# Editing a minibinder against a bacterial TonB C-terminal domain-containing protein

Target sequence: MLRHPDIQYFVLLKRVFKTTFDPIGALRAAFTNNQITRGSVETVLGVTLDAKGNLAELFVFKSSGISEYDQETLRTIRASAPFSTPPQKLLDAEGVIRMSWTFTVYL

Starting binder: QFKLIKNDKDGNGKNFYSLTIPQDVGLPLYQIKADVYYNKILLAEKKGDKKLAEKYKKKYFETKEKVAEKEAQ

Backbone model:
Amino acid sequence: MLRHPDIQYFVLLKRVFKTTFDPIGALRAAFTNNQITRGSVETVLGVTLDAKGNLAELFVFKSSGISEYDQETLRTIRASAPFSTPPQKLLDAEGVIRMSWTFTVYL
Amino acid sequence: QFKLIKNDKDGNGKNFYSLTIPQDVGLPLYQIKADVYYNKILLAEKKGDKKLAEKYKKKYFETKEKVAEKEAQ
């Protein structure tokens, strides 16, 4: 488990993503088109930042099955860049931090 | 609820972190659902599909109860 100072970087990222994420339009369209068949909508993204906090990779690990929702999660990550510099201990041997971020809305 | 999980490796043997952002969109979500169900009632009634209209009426009123709960907060 990471120590509290290491967690603060992720808390900062979460705050920015949560502030930026605006799924209402995608959810309205999905409800209108009968695309909602479960109790939640979830997208898992792969997000890689370099040592300076630049976005190095962004892709969909697991689609929600709702294209507009997936696109809003991707927009959220892109619109939140540039990111704060990652603490050095979070960087791997390649000098990057690799993350998966799961965006879930409970219906 | 924020949840952080450190994984020692992915399929390529590289370390990564898994994080979740649960989002409760609250009252706006339930208002959207209610609006959609209401319109579906009207459409079903226009088609004369009474069974479908009853289905959407039930969903509409269930959703309005959720709206009332959220407004009381």
């Amino acid at each position: 488990m990471l120590r509290h100072p290491d967690i603060q970087y992720f808390v900062l990222l979460k705050r920015v993503f949560k502030t930026t994420f605006d799924p209402i339009g995608a959810l309205r369209a999905a409800f209108t088109n009968n695309q909602i068949t479960r109790g939640s909508v979830e997208t898992v993204l792969g997000v890689t930042l370099d040592a300076k906090g630049n976005l190095a990779e962004l892709f969909v690990f697991k689609s929600s099955g709702i294209s507009e929702y997936d696109q809003e999660t991707l927009r959220t990550i892109r619109a939140s860049a540039p990111f704060s510099t990652p603490p050095q201990k979070l960087l791997d041997a390649e000098g990057v931090i690799r993350m998966s971020w799961t965006f879930t809305v409970y219906l | 609820q924020f949840k952080l999980i450190k994984n020692d490796k992915d399929g390529n043997g590289k370390n990564f972190y898994s994080l979740t952002i649960p989002q409760d969109v609250g009252l706006p979500l339930y208002q959207i659902k209610a609006d959609v169900y209401y319109n579906k009632i009207l459409l079903a009634e226009k088609k004369g599909d009474k069974k479908l209209a009853e289905k959407y009426k039930k969903k509409y009123f269930e959703t309005k109860e959720k709206v009332a709960e959220k407004e009381a907060q």

Nothing was measured in a laboratory: the structures and the effect of each edit were all computed predictions.

## Step 1: aspartate in place of Asn15, tyrosine in place of Leu19, threonine in place of Lys40

On the binder's second strand, Asn15 grazed target Arg98, while Leu19 lay against target Phe10 and Trp101. In its first helix, Lys40 hydrogen-bonded to target Asn34.

The result was a predicted loss, and the starting design remained the incumbent. No reliable complex emerged. Tyrosine may have crowded the aromatic pair, but its effect could not be separated from the others.

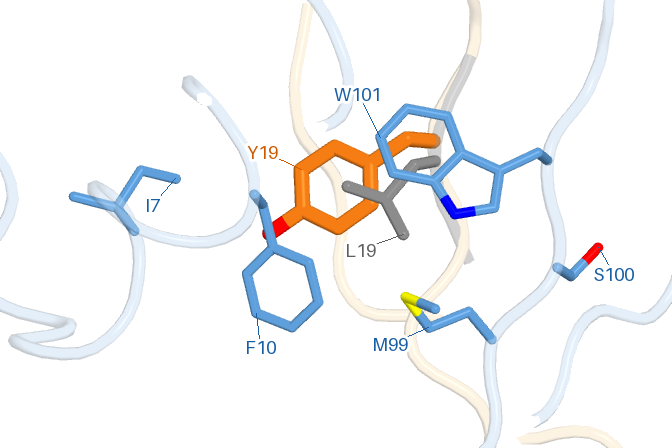
Tyrosine in place of binder Leu19 near target Phe10 and Trp101, with the old side chain gray, the new one orange and target residues blue. In every panel, a dashed line is a polar contact in that particular model; the text counts only contacts that most of the models share.

## Step 2: valine in place of Leu4, arginine in place of Ile21

Leu4, on the binder's first strand, touched target Phe10. Ile21, on the second, nestled against target Phe17, Trp101 and Phe103.

Computed binding went down, and both edits were dropped. The binder's position became uncertain, plausibly because an aromatic pocket accommodates a charged arginine poorly.

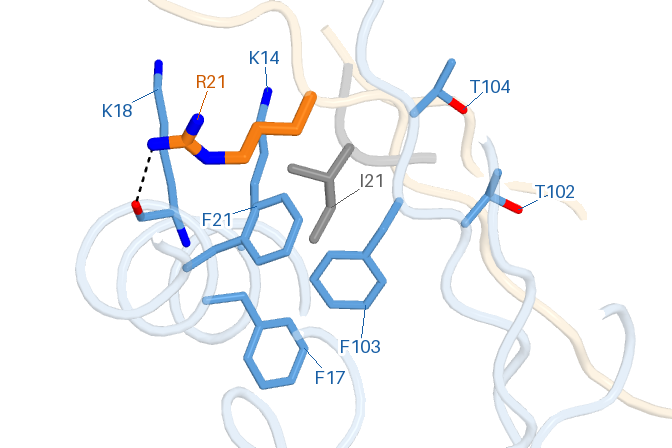
Arginine in place of binder Ile21, with target Phe17, Phe21 and Phe103.

## Step 3: tyrosine in place of Asn15, tyrosine in place of Phe16, serine in place of Pro22

All three sites lay on the binder's second strand. Phe16 rested on target Arg98, which Asn15 only brushed, and Pro22 skimmed target Lys18, Thr104 and Tyr106.

This variant was predicted to bind better and became the incumbent. Binder Tyr16 now also reached target Phe61 and Met99, while Tyr15 and Ser22 remained marginal. Binder Gln23 gained a backbone hydrogen bond to target Tyr106, although binder Leu4 left Phe10. Broader aromatic packing or longer strand pairing could explain the gain; no edit was isolated.

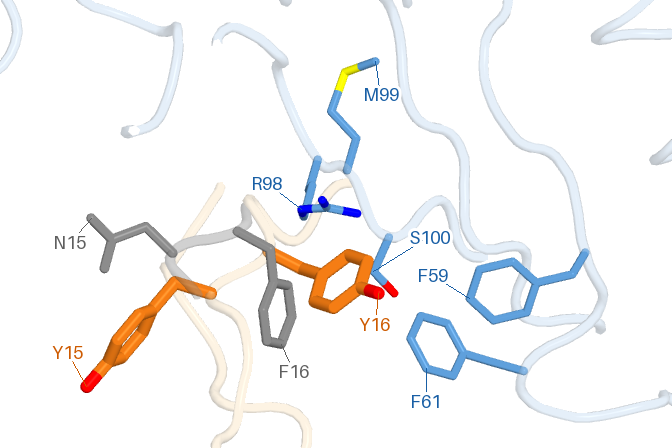
Tyrosines in place of binder Phe16 and Asn15, with target Phe59, Phe61, Arg98 and Met99.

## Step 4: aspartate in place of Tyr16, glutamine in place of Ile21

Binder Tyr16 covered target Phe61, Arg98 and Met99, while binder Ile21 sat among target Phe17, Trp101, Phe103, Lys14 and Lys18.

The pair was predicted to be harmful and was discarded. The complex could not be modelled confidently. As in step 2, a polar group had replaced the isoleucine, suggesting that its pocket needs a hydrophobic occupant, though aspartate may have contributed.

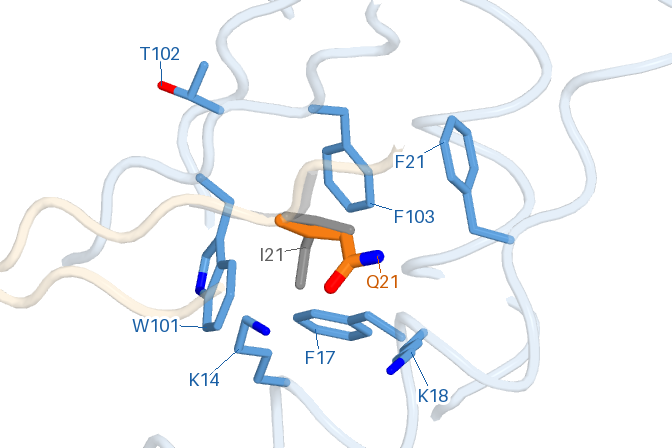
Glutamine in place of binder Ile21, with target Phe17, Trp101 and Phe103.

## Step 5: tyrosine in place of Lys14, glutamate in place of Asn39, lysine in place of Glu71

Binder Lys14, on the second strand, lay against the similarly charged target Arg98. The binder's helical Asn39 and Glu71 had no lasting target contacts.

Computed binding held level, so the incumbent stayed. Binder Tyr14 packed against target Arg98 and hydrogen-bonded to Glu94, binder Glu39 formed a salt bridge with target Arg28, and Lys71 stayed clear. Exposed polar interactions may add little because water competes for them.

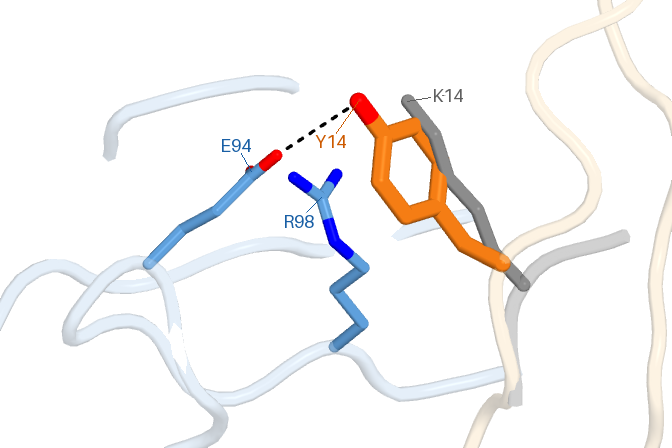
Tyrosine in place of binder Lys14, with target Glu94 and Arg98.

## Step 6: isoleucine in place of Gln23, phenylalanine in place of Val25

Binder Gln23 touched target Pro23. In the loop following the strand, binder Val25 contacted target Ile24, Leu27 and Val105.

The edits were predicted to be harmless but were not kept. Binder Ile23 met target Phe21 and preserved the strand pairing, while Phe25 retained valine's packing partners and added target Pro23. This hydrophobic patch apparently had room for a ring.

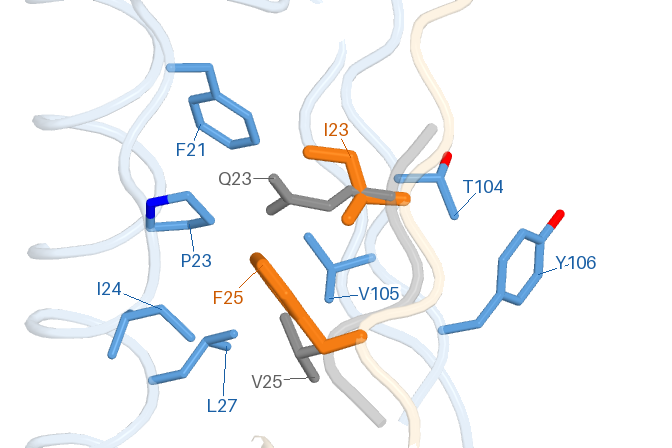
Phenylalanine in place of binder Val25 and isoleucine in place of Gln23, with target Phe21, Pro23, Ile24 and Val105.

## Step 7: valine in place of Ile5, lysine in place of Tyr17, aspartate in place of Ser22

Binder Tyr17, on the second strand, packed against target Leu2, Phe10, Leu90 and Ile97. Binder Ile5 and Ser22 only skirted the target.

Neither a gain nor a loss was predicted, and the incumbent stood. Binder Lys17 kept only target Phe10 as a packing partner, but its backbone still bonded to Arg98 and Ser100. Binder Asp22 met target Tyr106, and Val5 remained peripheral. Backbone pairing may matter more than the ring at position 17.

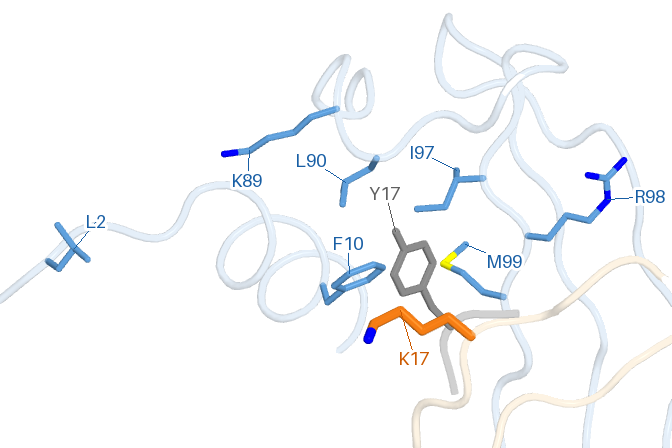
Lysine in place of binder Tyr17, with target Leu2, Phe10, Leu90 and Ile97.

## Step 8: aspartate in place of Leu29, valine in place of Ile32

In the binder's first helix, Leu29 touched target Leu107, and Ile32 touched target Ile24 and Arg28.

Predicted binding was essentially unchanged, and neither edit was adopted. Binder Asp29 lay against target Ile24, while the shorter Val32 lost steady contact. Binder Val25 and Tyr30 picked up target Phe31, perhaps compensating.

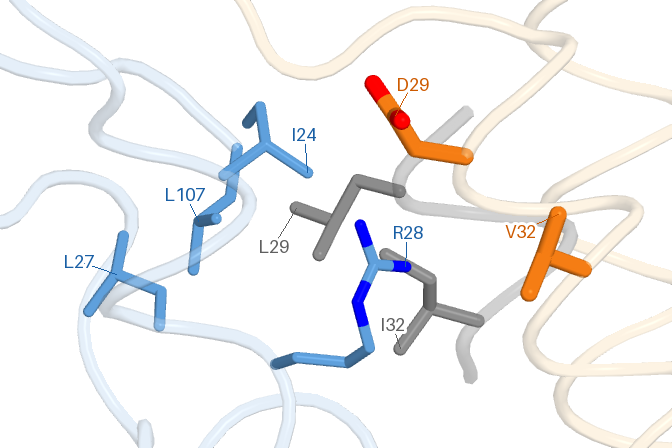
Aspartate in place of binder Leu29 and valine in place of Ile32, with target Ile24, Arg28 and Leu107.

## Step 9: glutamate in place of Gln23, isoleucine in place of Lys33, alanine in place of Tyr37

Binder Gln23 rested on target Pro23, and the binder's helical Lys33 and Tyr37 both leaned on target Phe31.

These edits made no clear difference to computed binding and were set aside. Binder Glu23 lost its packing but kept backbone bonds to target Thr104 and Tyr106. Binder Ile33 still touched target Phe31, whereas Ala37 fell short. The lost side-chain contacts therefore seemed dispensable.

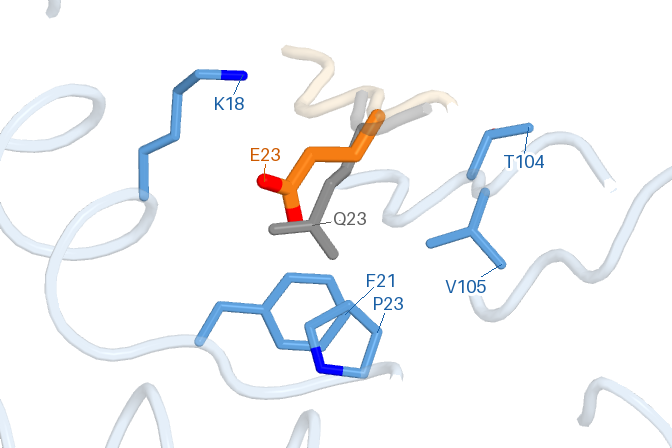
Glutamate in place of binder Gln23, with target Phe21, Pro23 and Thr104.

## Step 10: isoleucine in place of Leu4, lysine in place of Pro28

Neither Leu4, on the binder's first strand, nor Pro28, early in its first helix, made steady contact with the target.

A large predicted gain followed, making this the incumbent. Binder Lys28 packed against target Ile24, while Ile4 stayed out of contact. Binder Ser22 settled onto target Thr104, and Asp24 and Gly26 engaged target Tyr106, the glycine through a backbone hydrogen bond. Removing the rigid proline may have let this junction fit more closely, although an indirect contribution from Ile4 could not be excluded.

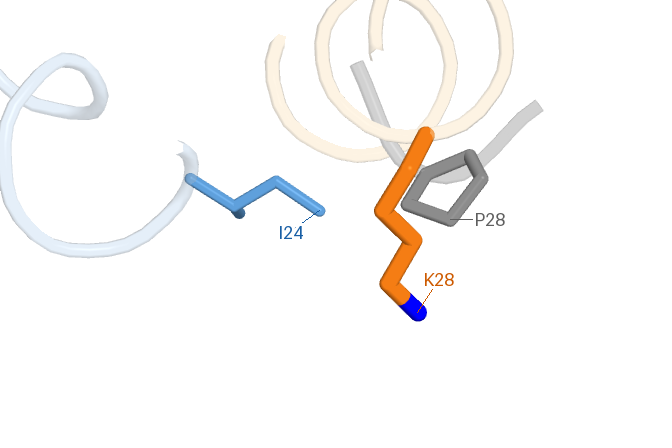
Lysine in place of binder Pro28, with target Ile24.

## Step 11: methionine in place of Asp24, leucine in place of Val25

At the end of the binder's second strand, Asp24 lay against target Tyr106. Neighbouring Val25 contacted target Ile24 and Val105.

Computed binding fell steeply, and the edits were rejected. Binder Met24 hardly reached target Tyr106, and Leu25 exchanged target Ile24 for Leu27 and Leu107. The backbone bond from binder Gly26 also disappeared. Since phenylalanine had been tolerated at position 25 in an earlier incumbent, a shifted junction seemed a likelier cause than bulk alone.

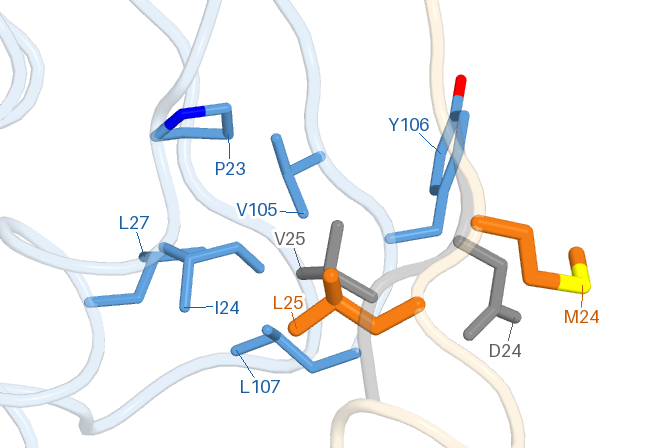
Leucine in place of binder Val25 and methionine in place of Asp24, with target Ile24, Leu27, Val105 and Tyr106.

## Step 12: leucine in place of Tyr17, serine in place of Val25

Binder Tyr17 touched target Phe10, Leu90 and Ile97, while binder Val25 bridged target Ile24 and Val105.

The variant was predicted to bind far worse, leaving the incumbent in place. Binder Leu17 packed only against target Phe10, and Ser25 gave up both hydrophobic partners for target Leu107. Lysine had shed the same contacts at position 17 without a predicted penalty, so suspicion fell on the small, polar serine.

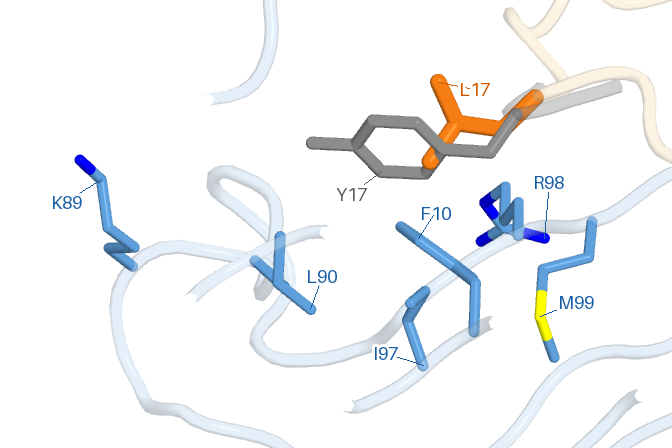
Leucine in place of binder Tyr17, with target Phe10, Leu90 and Ile97.

## Step 13: glycine in place of Leu19, proline in place of Ser22, leucine in place of Lys33

Binder Leu19 packed against target Phe10, Met99 and Trp101, and Ser22 against target Thr104. Binder Lys33 touched target Phe31 and Thr32 and hydrogen-bonded to Phe31 and Asn34.

The predicted effect was neutral, and nothing was carried forward. Binder Gly19 retained only its backbone bonds, Pro22 made glancing contacts, and Leu33 packed without hydrogen bonding. The contacts did not readily explain this tolerance, though a new salt bridge from binder Lys14 to target Glu94 may have helped.

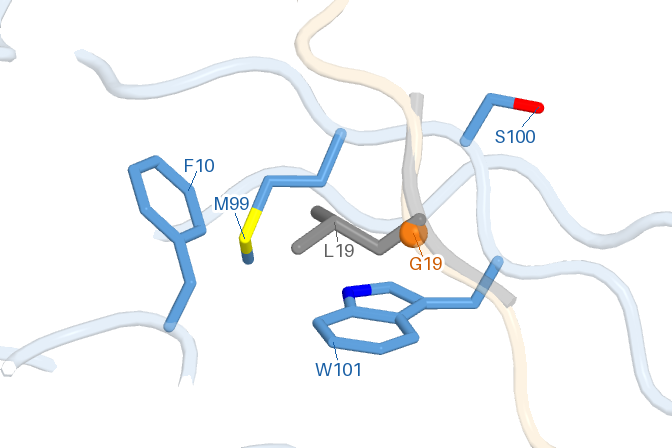
Glycine in place of binder Leu19, with target Phe10, Met99 and Trp101.

## Step 14: arginine in place of Lys33, glutamate in place of Tyr37

Both binder helix residues hydrogen-bonded to target Asn34, and Lys33 also engaged target Phe31 and Thr32.

Computed binding barely moved, so the incumbent was retained. Binder Arg33, similarly long and positive, reproduced lysine's contacts. Glu37 lost touch with the target, again suggesting that position 37 contributed little.

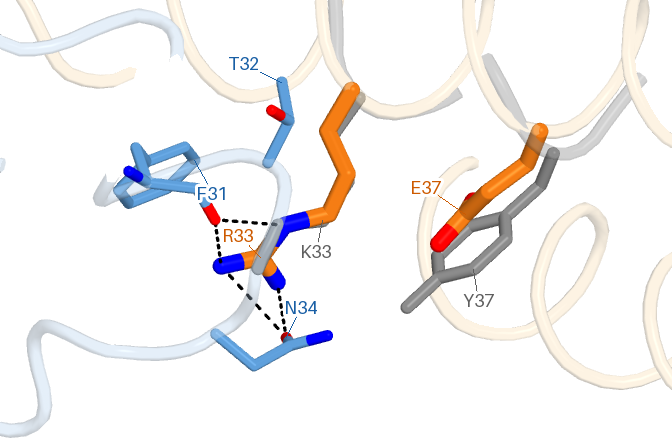
Arginine in place of binder Lys33 and glutamate in place of Tyr37, with target Phe31, Thr32 and Asn34.

## Step 15: tyrosine in place of Phe2, leucine in place of Tyr16

Phe2, in the binder's opening loop, touched target Ile7 and Phe10. Binder Tyr16 spanned target Phe61, Arg98 and Met99.

The pair was predicted to bind about as well and was not retained. Binder Tyr2 moved to target Val11 and Lys14, and Leu16 merely grazed target Arg98. Broad packing at position 16 thus appeared optional, weakening that explanation for step 3.

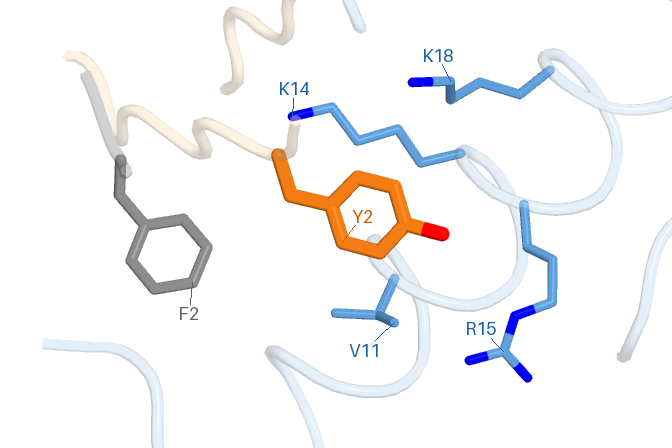
Tyrosine in place of binder Phe2, with the old binder overlaid on the new pose near target Val11 and Lys14.

## Step 16: arginine in place of Tyr16, tryptophan in place of Tyr17

These adjacent binder tyrosines faced different target patches: Phe61, Arg98 and Met99 for the first, and Phe10, Leu90 and Ile97 for the second.

Predicted binding stayed much the same, as did the incumbent. Binder Arg16 scarcely touched target Arg98. The larger Trp17 added target Leu2 and Met99 but lost a backbone bond to Arg98, so gains and losses may have cancelled.

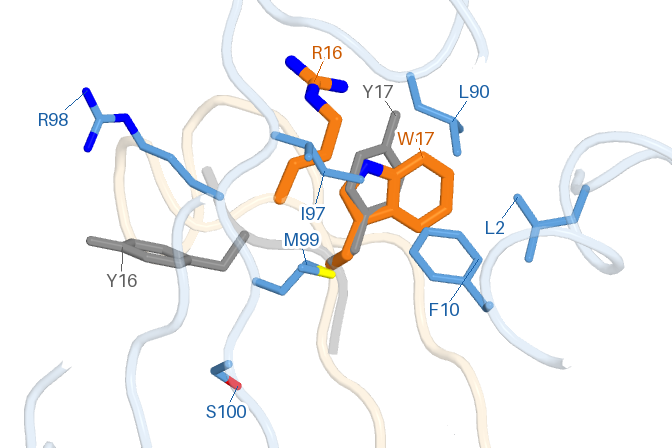
Tryptophan in place of binder Tyr17 and arginine in place of Tyr16, with target Phe10, Leu90, Ile97 and Arg98.

## The final design

The best design came from step 10, carrying Ile4, Tyr15, Tyr16, Ser22 and Lys28. It was predicted to bind far better than the start, with a confidently modelled interface.

Final binder: QFKIIKNDKDGNGKYYYSLTISQDVGLKLYQIKADVYYNKILLAEKKGDKKLAEKYKKKYFETKEKVAEKEAQ

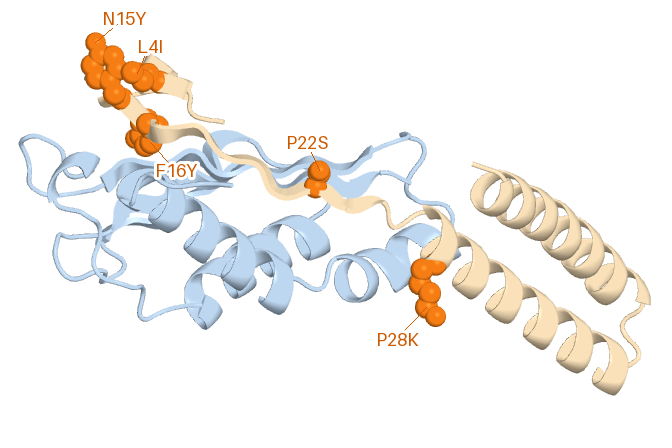
The final complex, with the target pale blue, the binder pale orange and side chains that differ from the start as orange spheres.

## What this target wants from a binder

The predictions favored a binder strand paired backbone to backbone with the target from Arg98 to Tyr106. Along it, they favored hydrophobic isoleucine at binder position 21, facing target Phe17, Trp101 and Phe103. At position 25, they favored a nonpolar side chain reaching target Ile24 and Val105, ideally valine followed by a helix carrying Lys28 instead of proline.

Binder positions 16, 17, 23, 33 and 37 accepted varied chemistry, and extra contacts alone did not ensure a predicted gain. The edits to avoid, although each was tested only in combination, were polar or charged residues at 21, serine or leucine at 25, methionine at 24 and possibly tyrosine at 19.